The target is an acylphosphatase from Microbacterium.

Target sequence: MTSRRVRVHGRVQAVGYRWFTRNVAEAHHVTGWVRNRRDGTVEAELHGAAEDVDAVLAELRRGPEHARVDSIDVAAIDEATAVDFEFRPTI

Starting minibinder sequence: QNLISKKEFLELVEEAVEKAKNEKLRKIIFNKIASKLSPENADLFIDLYEEGKSFREIGKIIAKRF

All structures and effects described here are computed, not measured.

## Design 1: K27Y/D47Q

K27Y/D47Q is predicted to impair binding severely. In the starting binder, K27 on helix 2 forms a salt bridge with target D84, and D47 on helix 3 forms one with target R18. Both replacements are uncharged, and the variant cannot be placed reliably on the target. Losing the charge pairs is a plausible cause, but the changes cannot be judged separately. The starting sequence remains the working design.

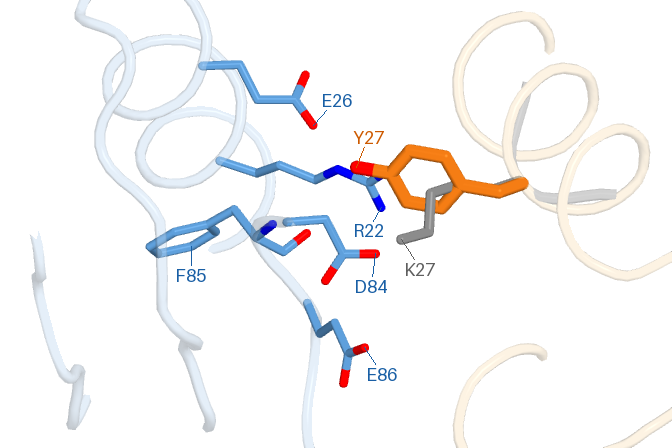
K27Y laid onto the earlier pose, with the old side chain in gray, the new one in orange, and target R22, E26, D84, F85 and E86 in blue. In every panel, a dashed line is a polar contact in that particular model; the text counts only contacts that most of the models share.

## Design 2: A42V

With A42V, predicted binding is much stronger. A42 on binder helix 3 has no consistent contact with the target, whereas valine reaches target W19. Its extra methyl groups probably fill space beside the indole ring and bury more nonpolar surface. A close approach between the positive charges of binder K27 and target R22 also disappears. This becomes the working design.

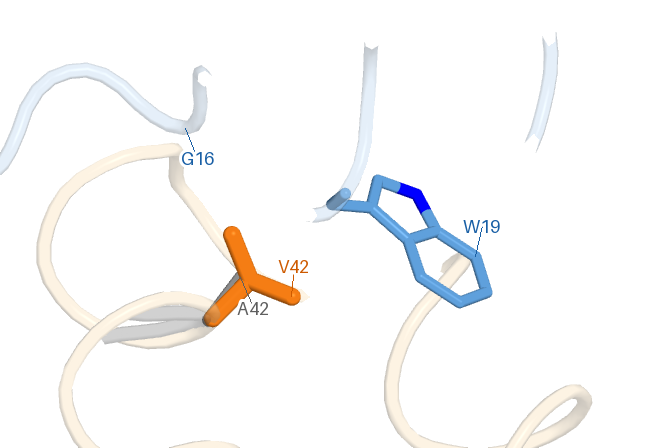
A42V beside target G16 and W19.

## Design 3: A34I/P39A

The predicted effect of A34I/P39A is negative. Binder position 34, on helix 2, still meets target W19, and position 39, on helix 3, still meets target V15, but binder I46 loses its contact with W19. The bulkier isoleucine may disturb the fit around the indole, or removing proline may loosen the start of helix 3. Neither change is kept.

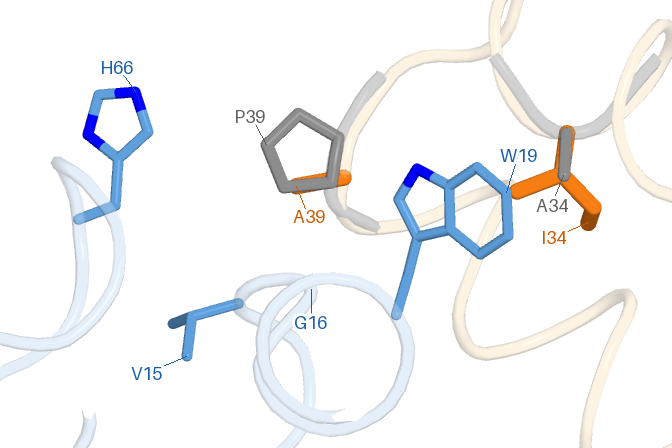
A34I and P39A with target V15, G16, W19 and H66.

## Design 4: A34L/I46W

A34L/I46W is computed to be highly unfavorable. In the working design, A34 rests against target W19, while I46 on helix 3 nestles among target R18, W19 and F87. With both side chains enlarged, no dependable bound arrangement emerges. Crowding around W19 seems likely, though this pair alone cannot show which change is responsible.

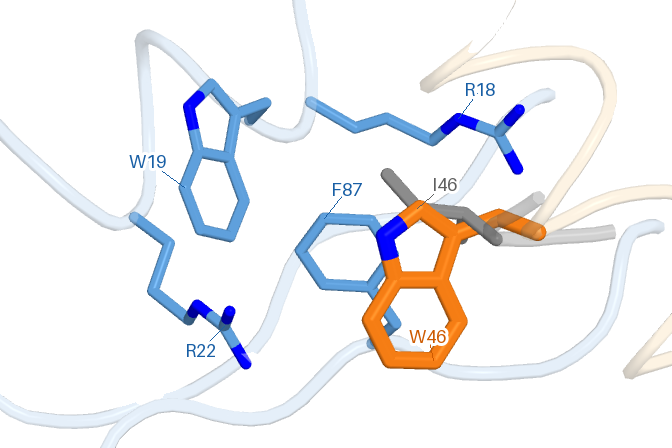
I46W with target R18, W19, R22 and F87.

## Design 5: P39Q/E40V

Predicted binding is weaker with P39Q/E40V, both on binder helix 3. Glutamine keeps proline's contact with target V15 and also reaches G16, while valine only grazes target A14, as the glutamate does. Elsewhere, binder N31 loses contact with target W19. Both designs that replace P39 fare worse, which suggests that its rigid ring is useful, but each carries a second change.

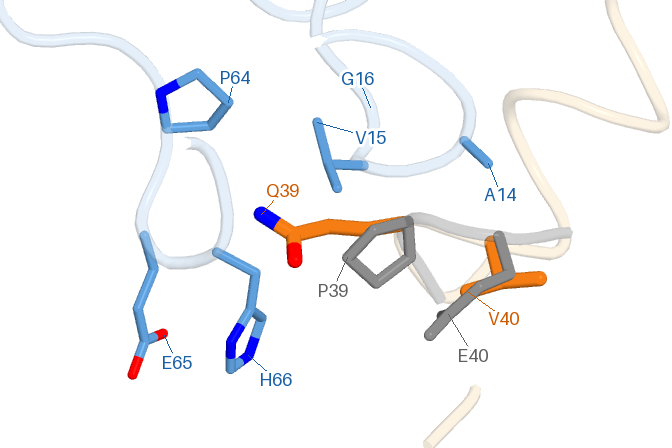
P39Q and E40V near target A14, V15, G16 and H66.

## Design 6: I46M

I46M is predicted to be strongly deleterious. Methionine touches the same target residues as isoleucine (R18, W19 and F87), so the contacts do not explain the drop. One possibility is that compact, branched isoleucine fits this site with little rearrangement, while flexible methionine pays more to be held in place.

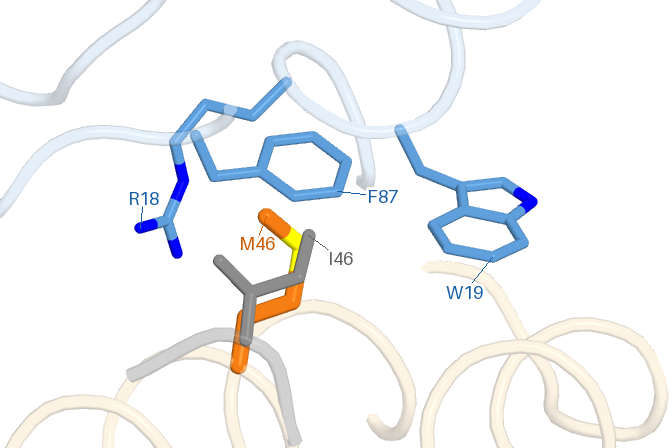
I46M among target R18, W19 and F87.

## Design 7: I46W

On its own, I46W makes predicted binding much weaker. Isoleucine's fit against target R18, W19 and F87 gives way to a complex with no well-defined geometry, probably because the indole is too large for the space. This change is therefore enough to produce a loss like that in design 4, and the effect of A34L remains unknown. The working design keeps I46.

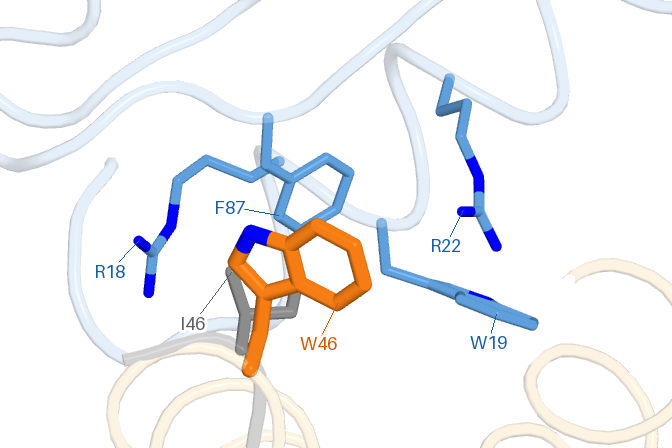
I46W beside target R18, W19, R22 and F87.

## Design 8: D43H/E50W

D43H/E50W has a large negative predicted effect. In the working design, D43 on helix 3 hydrogen bonds to the backbone of the target loop A14, V15 and G16, and forms a salt bridge with target R18. Farther along that helix, binder E50 lies against target F87 and R88. Replacing both acids with rings leaves no trustworthy placement. Histidine probably cannot reproduce the aspartate's network, although the tryptophan may also contribute.

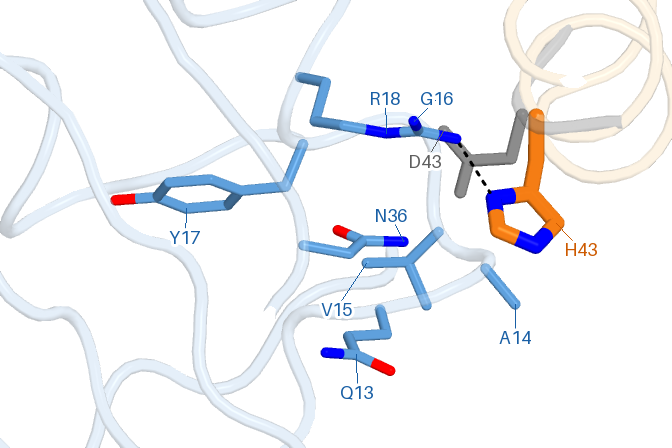
D43H with target Q13 through R18 and N36.

## Design 9: D43A

D43A alone is predicted to impair binding greatly. Alanine still touches target A14, and its backbone still hydrogen bonds to target R18, but the bonds to the loop and the salt bridge are gone. A hydrogen bond from binder N31 to target R22 is lost too. This points to the carboxylate as an anchor: it is well suited to accepting hydrogen bonds from backbone NH groups next to an arginine.

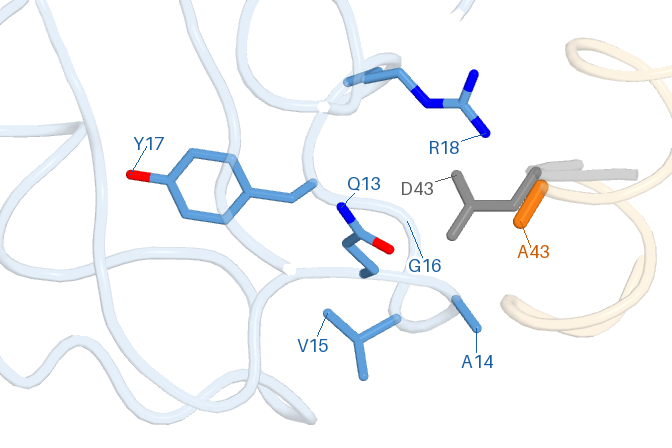
D43A facing target Q13 through R18.

## Design 10: S35L

S35L is computed to be unfavorable. S35 on binder helix 2 only brushes target W19, and leucine makes fuller contact with it, so the contacts give no clear reason for the loss. Compare this with A42V: adding nonpolar bulk near W19 apparently helps only from certain positions. The serine stays.

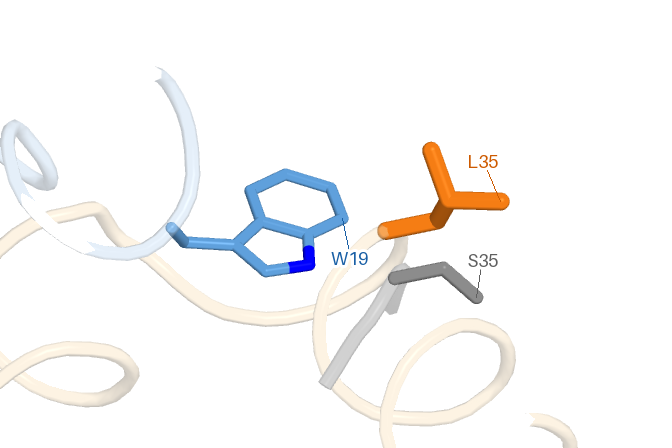
S35L next to target W19.

## Design 11: A34E/S35D

Predicted binding is far weaker with A34E/S35D. Glutamate stays against target W19 and adds hydrogen bonds to it and to target N23, while aspartate has no lasting contact. Meanwhile, binder F30 loses its contact with target F87. The new hydrogen bonds may not repay that loss and the cost of partly burying a charge beside an aromatic ring. Neither change is kept.

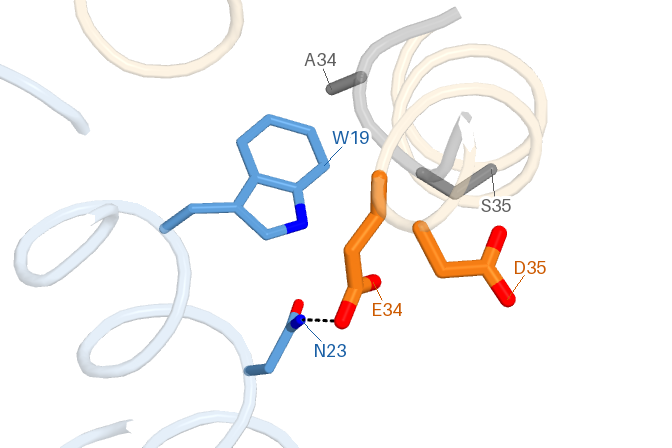
A34E and S35D with target W19 and N23.

## Design 12: F30V/D43P

F30V/D43P is predicted to be highly deleterious. F30 on binder helix 2 normally spans target W19 and F87, and D43 holds the target loop, but this variant finds no convincing position. Valine has less reach than phenylalanine, and proline both removes the carboxylate and may distort helix 3. Given D43A, losing the aspartate could be sufficient, so little can be concluded about F30V.

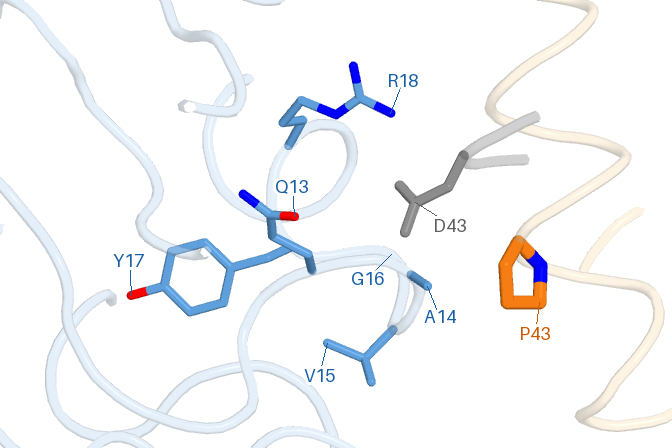
D43P beside target Q13 through R18.

## Design 13: D43L/E50M

The predicted effect of D43L/E50M is strongly negative. Nonpolar side chains replace the acids facing the target's A14 to G16 loop and its F87 and R88, and the binding mode becomes uncertain. Leucine resembles aspartate in shape, but its side chain cannot accept hydrogen bonds or pair with target R18. Every replacement of D43 tried shares the loss of the negative charge, which is the simplest explanation.

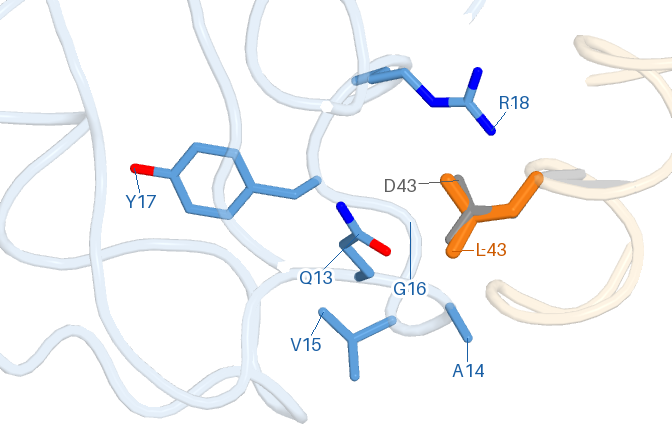
D43L laid onto the earlier pose, with target Q13 through R18.

## Design 14: F30M/A34T

F30M/A34T, both on binder helix 2, is computed to be very unfavorable. Methionine keeps the contact with target W19 but no longer reaches F87. Threonine stays against W19 and gains a hydrogen bond to it. As in design 11, a polar residue at 34 and a lost F87 contact come together, and either could be responsible. The working design still carries only A42V.

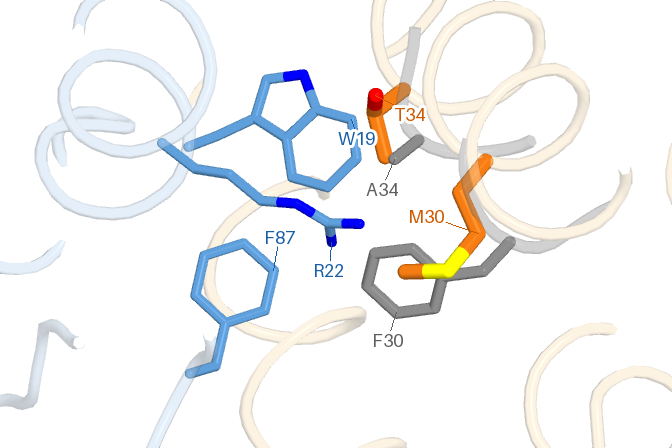
F30M and A34T with target W19, R22 and F87.

## Design 15: N31L/S35Y

N31L/S35Y is predicted to impair binding. N31 on binder helix 2 touches target W19 and hydrogen bonds to target R22. Leucine touches both without that bond, while the new tyrosine leans on W19 and makes its own hydrogen bond to R22. Binder P39, however, loses contact with target V15. The added bulk may tilt the binder away from that loop, and the pair is not kept.

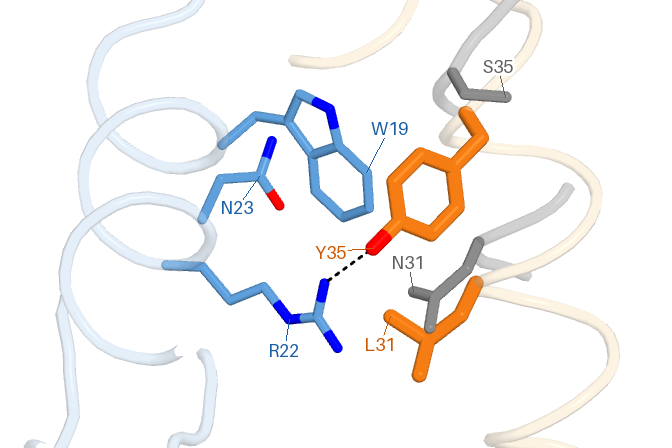
N31L and S35Y near target W19, R22 and N23.

## Design 16: E23K/K27R

E23K/K27R is predicted to improve binding. In the working design, K27 on helix 2 only skims target D84. Arginine forms salt bridges with target E26 and D84 and hydrogen bonds to the backbone of F85, although it sits near the like charge of target R22. Its broad guanidinium group can engage several partners at once, which plausibly explains the gain. Binder position 23 has no stable contact before or after, but its charge reversal could act at a distance, so the credit stays with the pair. Both changes join the working design.

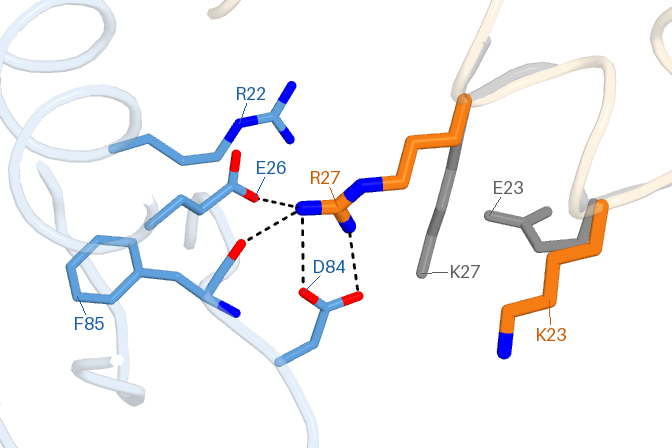
K27R and E23K with target R22, E26, D84 and F85.

## Design 17: I29Q/K36G

I29Q/K36G is predicted to be beneficial. Both positions are on binder helix 2, and neither holds a contact with the target before or after. Elsewhere, binder R27 gains a salt bridge with target E86 and contact with R22, and binder F30 settles against target W19. The helix may be seated a little differently, but that is an inference, and the two changes are not separated. Both are kept.

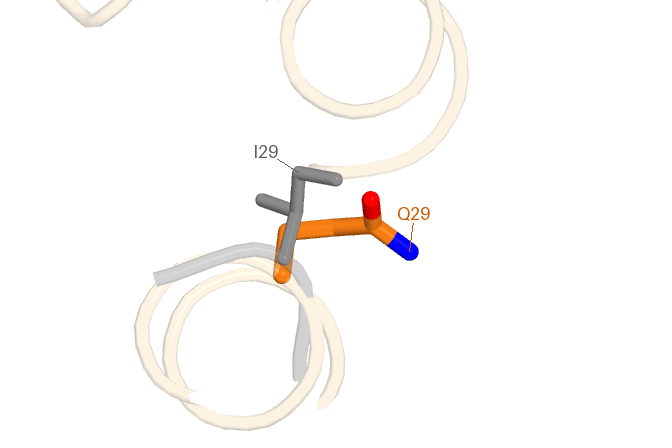
I29Q, with no target residue close enough to be drawn.

## What the predictions favor

The best design overall is design 17, which carries E23K/K27R/I29Q/K36G/A42V. Its predicted binding is much stronger than that of the start, and its interface is modelled with confidence.

Final sequence: QNLISKKEFLELVEEAVEKAKNKKLRRIQFNKIASGLSPENVDLFIDLYEEGKSFREIGKIIAKRF

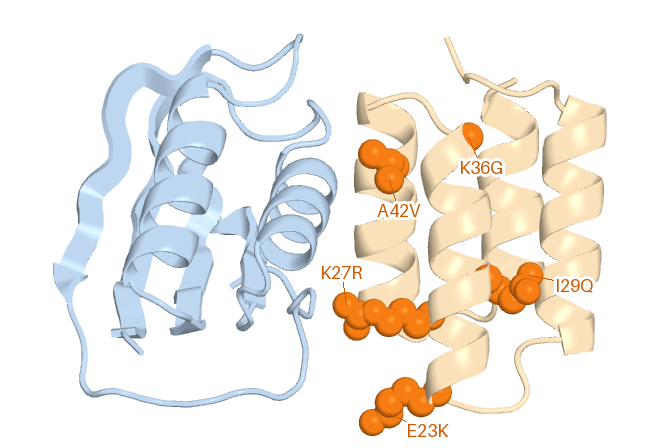
The final complex, with the target in pale blue, the binder in pale orange, and side chains that differ from the start as orange spheres.

The predictions favor an aspartate at binder position 43, bonded to the backbone of target A14, V15 and G16 and paired with R18, which binder D47 also engages. Around target W19 and F87, they favor a closely fitted nonpolar surface on the binder: valine at 42, isoleucine at 46 and, judging only from paired changes, phenylalanine at 30 and alanine at 34.

At the edges, the best design places arginine at 27 among target E26, D84 and E86. It keeps binder N31 hydrogen bonded to target R22, P39 against target V15, and E50 along target F87 to P89, though none of these is tested alone.

The predictions argue against removing the carboxylate at 43, putting methionine or tryptophan at 46, and adding bulk or charge at 34 and 35. Extra contacts with target W19 are not enough in themselves: the predictions favor filling the space beside it while preserving the contacts with the loop and with F87.